The starting design is a 91-residue minibinder for 6-carboxy-5,6,7,8-tetrahydropterin synthase from Armatimonadota. Every structure and outcome here is computed, with nothing measured in a laboratory.

Target sequence: MFEIRVEKTIACAHRLFDYNGPCEELHGHNYRIEVAYAGTELDRFGMLIDFTDVKRVFNGVLETLDHKYLNDLPAFKDLSPSAENIAKHVYDELKRETFERGTLVSVSVWETPTQVAVYRE

Starting design: GSELEEFLEYLKRAARENPEVRDTAELMIDLIDKFLEEKGYSEEEVLEMMESFLNSDLDDGEAELYRENLGEEYLEELFEFFPELEEQIRR

The predicted pose of the binder on its target:
């Protein structure tokens, strides 16, 4: 089985909710985000999926988050924009596009250089 | 002008001259515009939000990024706007 991965860092801001209501403090973060696709068959050029095609789809989703105040986005109206919820959101948007070879496996969001949230089905 | 206008000009210079912090500075510039123009916050409120933004980066371990990539002149200017950041960044 082959797996390919593509990553990109985006910069976003958000406000977090707490037990007693939304936190008013503004937080900013550079998120390193990675997508993985896997499969067993390569094309005649030896590729699972052309990286250019993966980058196009991935960057298209990420530009809706990059340089944004996440709390204003529909996806985060009722959900905290945590690394976990960001990973799931990106996964769900990427799942809308399919490739002939290779299946979406996971989306990973690094909240810090050593802490990652991963969403997979 | 105002302290916020001065901070905005600081961010523009920092973004231009310090590539490693450019994305963060550009995000802050966009946020200032959004909160002043779209959300109607006062300039004082927006400055407090920018300090909160920077504190969150420091709490996430980004202090070394600032020390290594801003240079002493830009750090000293930043501390003039937000003195409480100096202790966190220089540790």

The binder meets the target mainly through its second and third helices. On helix 2, Leu27 lies against the target's Ala11, Cys12 and His67, Leu31 against Ala13, and Phe35 against Leu26 and Tyr69. The binder's Lys34 and Lys39 form salt bridges with the target's Asp72, and Tyr41, in the following loop, hydrogen-bonds to the target's Arg15. Helix 3 follows the target from Leu26 to His29, with the binder's Phe53 also reaching Ala13.

Each candidate is made from the running best and compared with it. Edits always refer to the binder.

## Candidate 1

What does K34L, on helix 2, do to the starting design?

Result: Predicted affinity rises, and K34L is carried forward. Lys34 rests on the target's Tyr69 and pairs with Asp72. Leucine gives up the salt bridge but keeps the tyrosine contact, suggesting that a nonpolar partner for the ring is worth more than the charge. Elsewhere, the binder's Glu38 no longer sits near the like-charged Asp72, and its Asp60 gains contact with the target's Thr112.

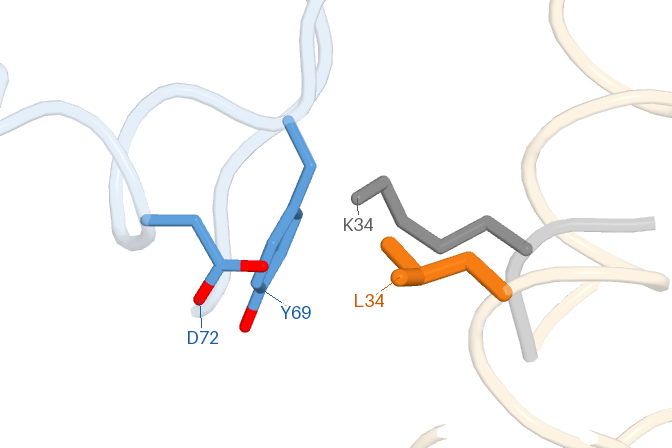
K34L beside the target's Tyr69 and Asp72, with the old side chain gray, the new one orange and target residues blue. The close-ups each come from a single predicted structure, whose polar contacts are dashed; some don't hold up in repeat predictions, and the text doesn't count them.

## Candidate 2

How does T24N, earlier in helix 2, fare?

Result: Predicted affinity falls sharply, so the edit is dropped. Thr24 only grazes the target's Asn30, and with asparagine the binder has no reliable modelled placement. So faint a contact does not explain so large a change.

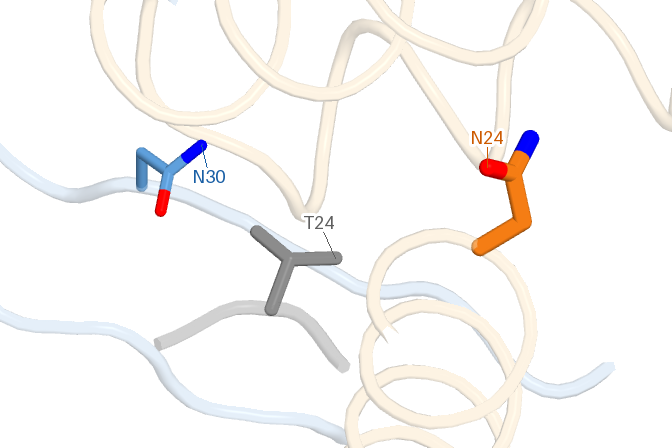
T24N near the target's Asn30.

## Candidate 3

What follows from L27T and L31M together?

Result: There is a large fall in predicted affinity, and neither edit is kept. In the running best, Leu27 covers the target's Ala11, Cys12 and His67, while Leu31 meets Ala13 and Tyr69. The candidate cannot be positioned with confidence. Small, polar threonine and flexible methionine may each fit this surface less well, but their effects cannot be separated.

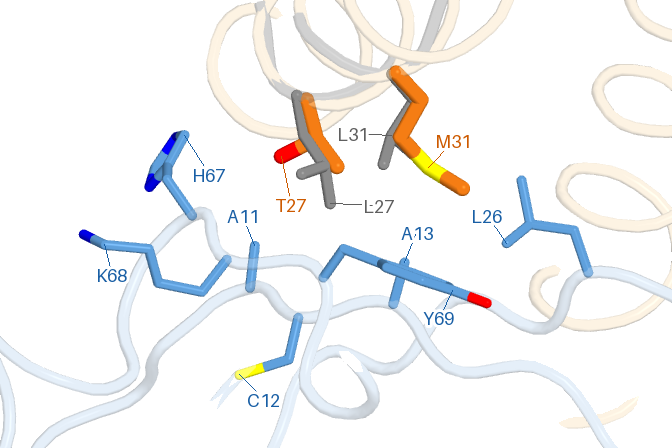
L27T and L31M among target residues including Ala11, Cys12, Ala13, His67 and Tyr69.

## Candidate 4

What happens when F35L exchanges an aromatic side chain for an aliphatic one?

Result: Predicted affinity falls steeply, and Phe35 stays. Its ring touches the target's Arg15, Leu26 and Tyr69, whereas the leucine version finds no dependable binding position. Leucine is also hydrophobic, so the ring's reach and flat shape probably matter.

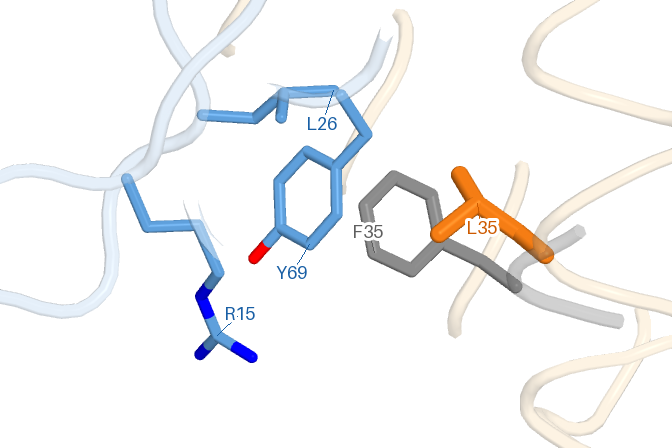
F35L with the target's Arg15, Leu26 and Tyr69.

## Candidate 5

How does D30I, on helix 2, compare with the running best?

Result: Predicted affinity rises, and D30I joins the running best. Asp30 has no lasting contact with the target, but isoleucine settles against the target's His67. Replacing an unpaired charge with a nonpolar side chain likely extends the buried surface beside the binder's Leu27.

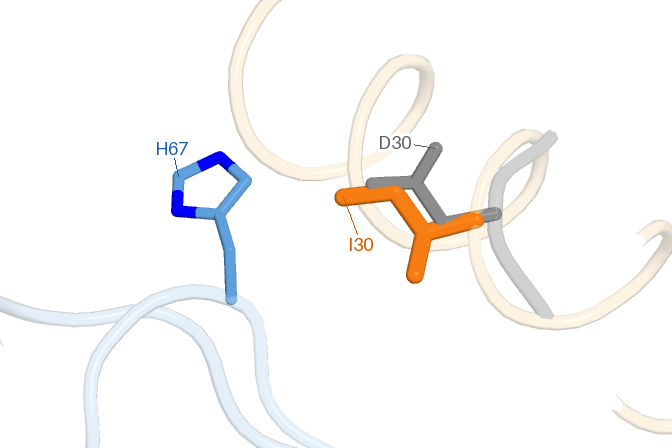
D30I beside the target's His67.

## Candidate 6

What comes of combining E26H on helix 2 with S52W on helix 3?

Result: The pair brings a large fall in predicted affinity and is discarded. At binder position 26, histidine brushes the target's His67 just as glutamate does. Ser52 hydrogen-bonds to the backbone of the target's Leu26, while tryptophan loses that bond and leans on Glu25. The bulky ring is the likelier cause, though it is not tested alone.

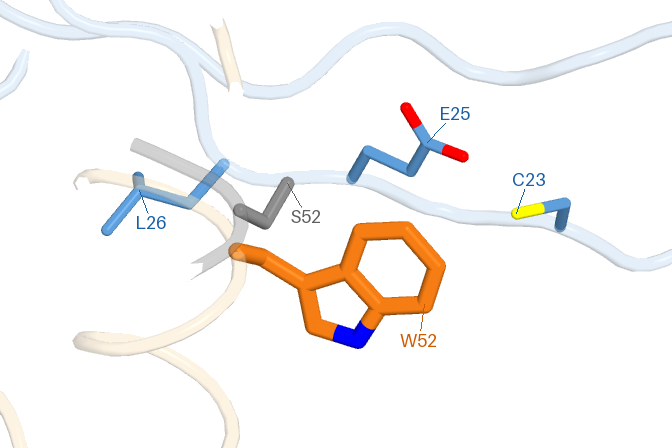
S52W near the target's Cys23, Glu25 and Leu26.

## Candidate 7

What is the effect of L27M?

Result: Predicted affinity falls, and Leu27 is retained. Methionine keeps leucine's contacts with the target's Ala11, Cys12 and His67 and also reaches Lys68, so lost contacts are not the explanation. Branched leucine may fill the space more snugly, with less flexibility to give up on binding.

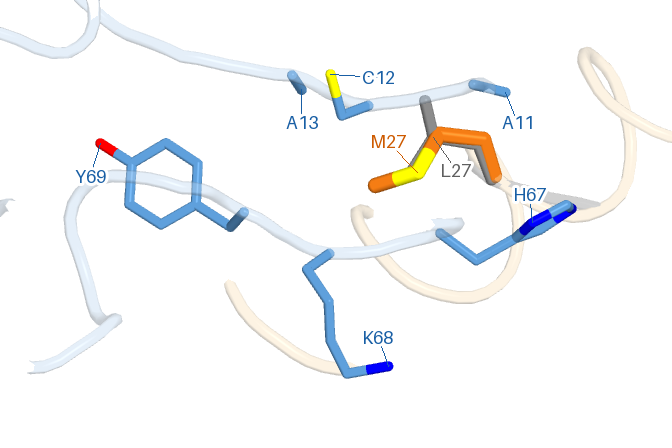
L27M with target residues including Ala11, Cys12, His67 and Lys68.

## Candidate 8

How do E20D, in a loop, and S56T and D57V, on helix 3, perform together?

Result: Predicted affinity rises, and all three are carried forward. Position 20 has no steady target contact either way. Thr56, like serine, rests on the target's His27 and hydrogen-bonds to the backbone of Gly28. Val57 sits against Gly28, which aspartate hardly reaches, and a glycine's lack of side chain plausibly leaves room for this nonpolar cover.

Elsewhere, the binder's Thr24 and Glu26 gain hydrogen bonds to the target's Asn30 and His67 respectively, while the binder's Asp23 loses a backbone hydrogen bond with His67. No single edit can be credited.

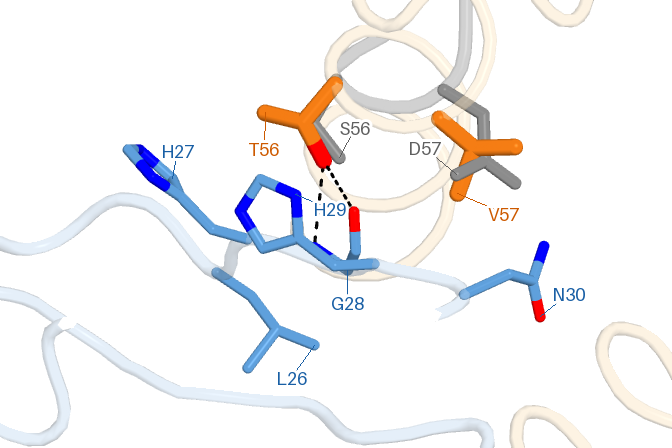
S56T and D57V along the target's Leu26 to Asn30.

## Candidate 9

What do L31Q, L34V and D60E do as a set?

Result: Predicted affinity falls a long way, and the set is rejected. In the running best, Leu31 contacts the target's Ala13, Leu34 contacts Tyr69, and Asp60 hydrogen-bonds to His29 while touching Thr112. The candidate's placement is too uncertain to assign new contacts. Added polarity at 31, shorter reach at 34 or extra length at 60 could each contribute.

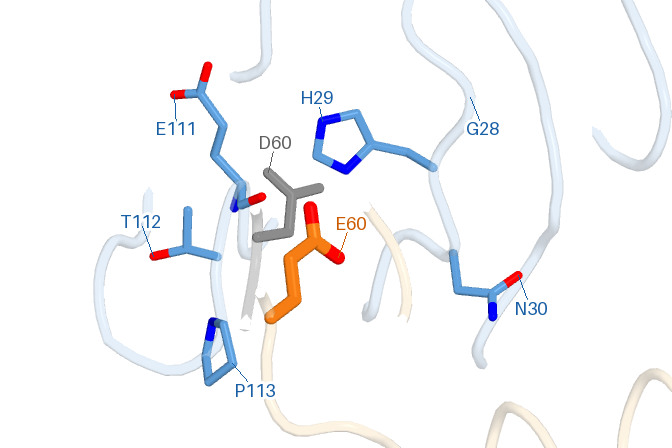
D60E near target residues including Gly28, His29, Glu111 and Thr112.

## Candidate 10

What happens when E26Q removes a charge from helix 2?

Result: Predicted affinity holds about level, so the running best stands. Glutamine hydrogen-bonds to the target's His67 as glutamate does, and the binder's Asp23 regains its backbone bond there. The interaction appears not to need a negative charge.

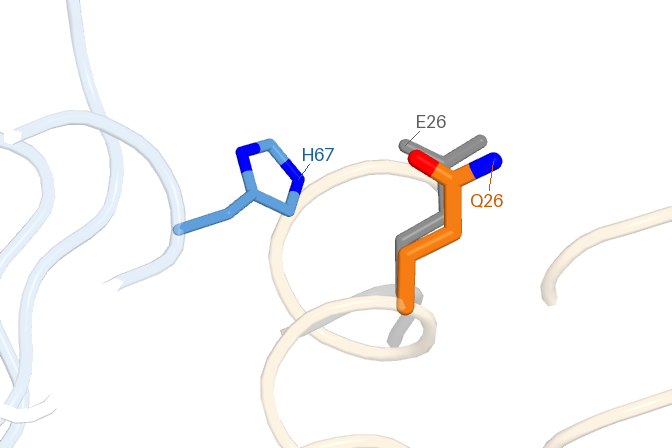
E26Q beside the target's His67.

## Candidate 11

How does F35L fare when paired with E26S?

Result: Predicted affinity falls heavily, and both edits are dropped. Serine loses Glu26's hydrogen bond and only skims the target's His67. Leu35 scarcely reaches the target's Leu26 and loses phenylalanine's contact with Tyr69. That tyrosine also loses the binder's Lys39, though it gains Leu31, and the binder's Asp23 regains its backbone bond with His67. Since F35L alone causes a large fall in candidate 4, it may suffice here, leaving serine's share unknown.

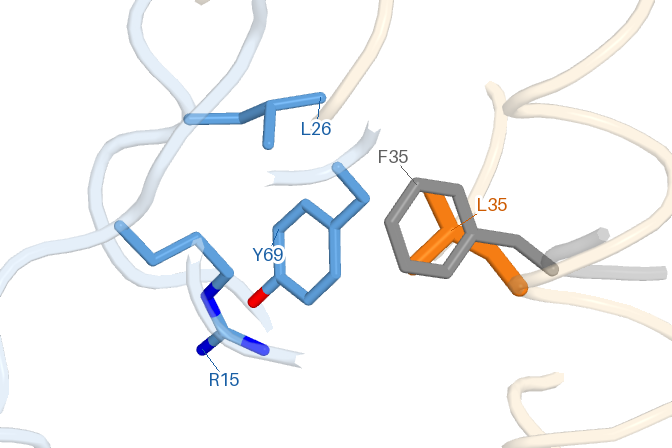
F35L with the target's Arg15, Leu26 and Tyr69.

## Candidate 12

What results from M49D and D60N, both on helix 3?

Result: Predicted affinity rises, and the running best takes both edits. Asp49 keeps methionine's contact with the target's Leu26 and adds a salt bridge with Arg15. Asn60 preserves aspartate's hydrogen bond to the target's His29 and its contact with Thr112. The binder's Leu31 also picks up the target's Tyr69. The new charge pair is a plausible reason for the gain, but neither edit is isolated.

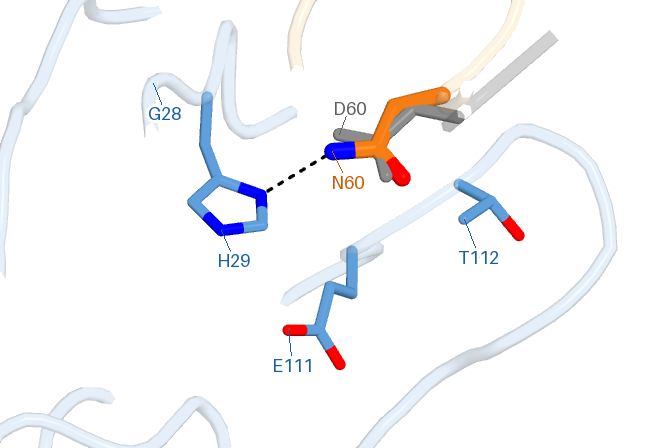
D60N with the target's Gly28, His29, Glu111 and Thr112.

## Candidate 13

What does T24N do alongside E62M, on helix 4?

Result: This combination raises predicted affinity and becomes the running best. Asn24 hydrogen-bonds to the target's Asn30, as Thr24 does by this stage. Met62 keeps glutamate's contact with Asn30 but not its hydrogen bond. The binder's Asn60 gains a bond to the target's Gly28 backbone, while its Phe53 loses a backbone-to-backbone bond with the target's Leu26.

These contacts do not clearly explain the rise. Given the large fall with T24N in candidate 2, that edit's effect seems to depend on its surroundings, whether E62M or the changes adopted in between.

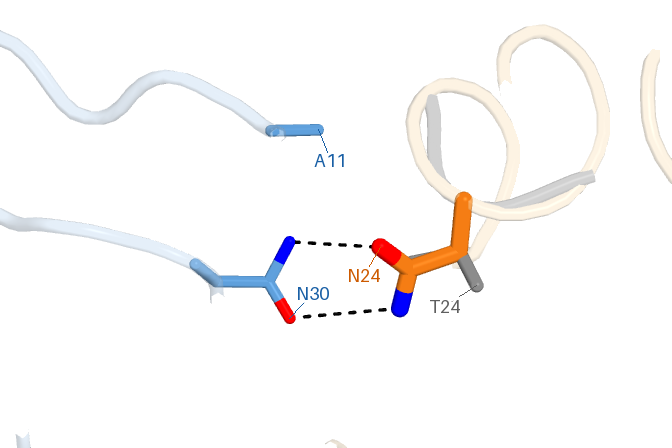
T24N with the target's Ala11 and Asn30.

## Candidate 14

What is the effect of N55K on helix 3 with Q88M on helix 6?

Result: Predicted affinity is essentially unchanged, and neither edit is adopted. Neither position holds a steady contact with the target before or after, which probably explains the indifference.

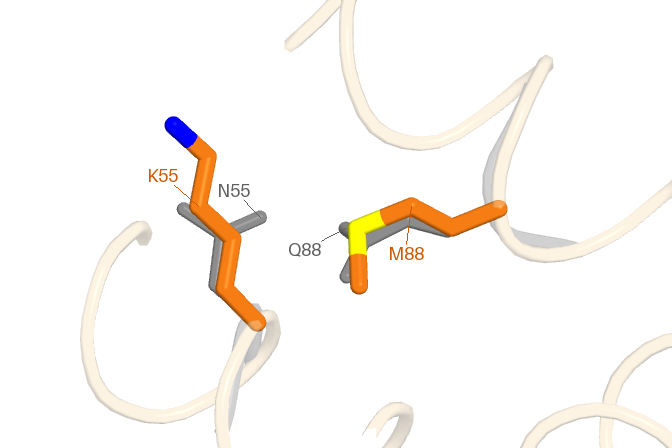
N55K and Q88M, with no target residue close enough to be drawn.

## Candidate 15

What happens when L31I replaces leucine with its isomer?

Result: A steep fall in predicted affinity follows, so Leu31 remains. Leucine fits against the target's Ala13 and Tyr69, but the isoleucine version has no trustworthy placement. With size and hydrophobicity nearly equal, shape is the likely cause: isoleucine branches closer to the backbone, which may spoil the fit or strain the helix.

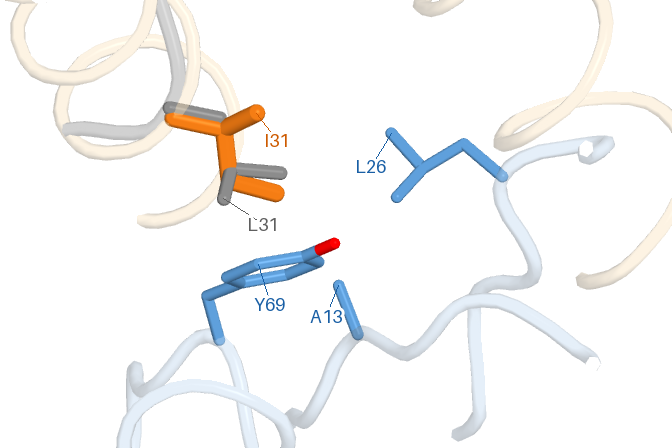
L31I with the target's Ala13, Leu26 and Tyr69.

## Candidate 16

How does M62Q compare?

Result: Predicted affinity stays about the same, and Met62 is kept. Glutamine lies against the target's Asn30 as methionine does, although the binder's Asn60 loses its bond to the target's Gly28 backbone. Position 62 seems to accept either a polar or a nonpolar uncharged side chain of this length.

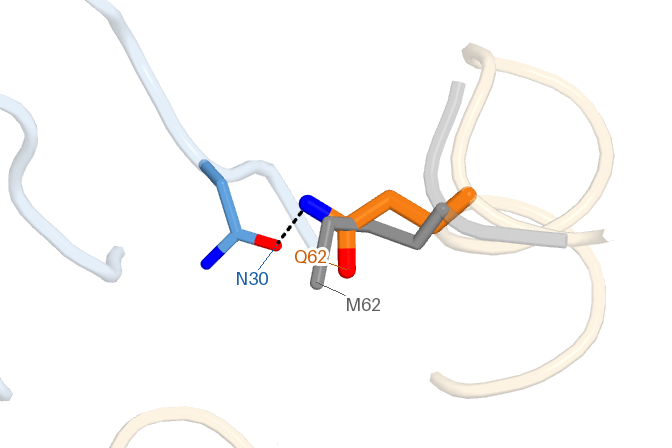
M62Q beside the target's Asn30.

## Candidate 17

What do L27Y and K39E, both on helix 2, do together?

Result: Predicted affinity falls sharply, and both are discarded. In the running best, Leu27 contacts the target's Ala11, Cys12, His67 and Lys68, while Lys39 touches Tyr69 and pairs with Asp72. No convincing bound arrangement emerges for the candidate. Tyrosine may crowd the site and glutamate may repel Asp72, but either or both could be responsible.

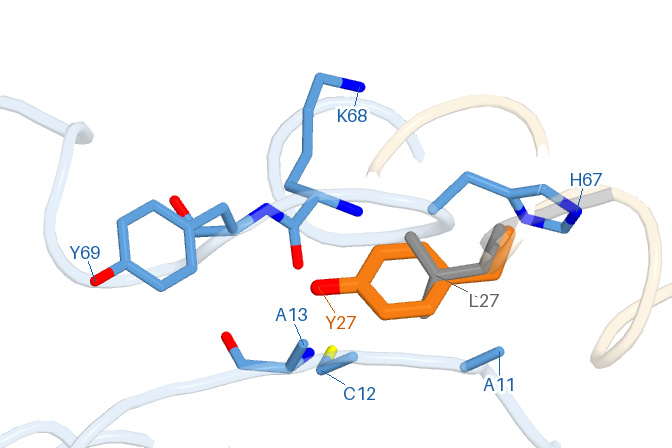
L27Y among target residues including Ala11, Cys12, His67 and Lys68.

## The best design overall

Candidate 13 is the best design, with a confidently modelled interface and predicted affinity far above the start. It carries E20D, T24N, D30I, K34L, M49D, S56T, D57V, D60N and E62M.

Final design: GSELEEFLEYLKRAARENPDVRDNAELMIILIDLFLEEKGYSEEEVLEDMESFLNTVLDNGMAELYRENLGEEYLEELFEFFPELEEQIRR

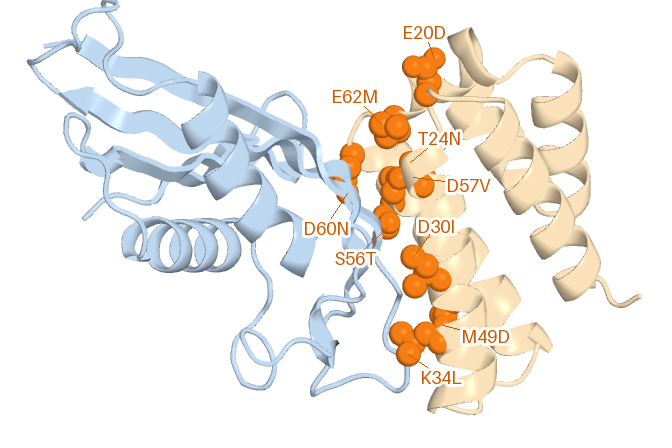
The whole final complex, with the target pale blue, the binder pale orange and side chains that differ from the start as orange spheres.

## What this target wants

The predictions favor a closely fitted hydrophobic face on binder helix 2: leucine at 27 against the target's Ala11, Cys12 and His67, leucine at 31 against Ala13 and Tyr69, and phenylalanine at 35 against Leu26 and Tyr69. Even conservative replacements at these positions lower predicted affinity. Isoleucine at 30 and leucine at 34 each improve on a charged residue, covering the target's His67 and Tyr69 respectively.

On helix 3, the favored design keeps Phe53 and places valine at 57 against the target's Gly28, with compact polar residues at 52, 56 and 60 bonding to the target's Leu26 to His29 stretch. The binder's Asp49 and Lys39 complement the target's Arg15 and Asp72. Evidence for these choices comes only from grouped edits or modelled contacts. Binder positions 26 and 62 both accept glutamine, while asparagine at 24 appears to depend on context.

Above all, the predictions argue against reshaping positions 27, 31 and 35. More tentatively, they disfavor a bulky ring at 52 and a negative charge at 39.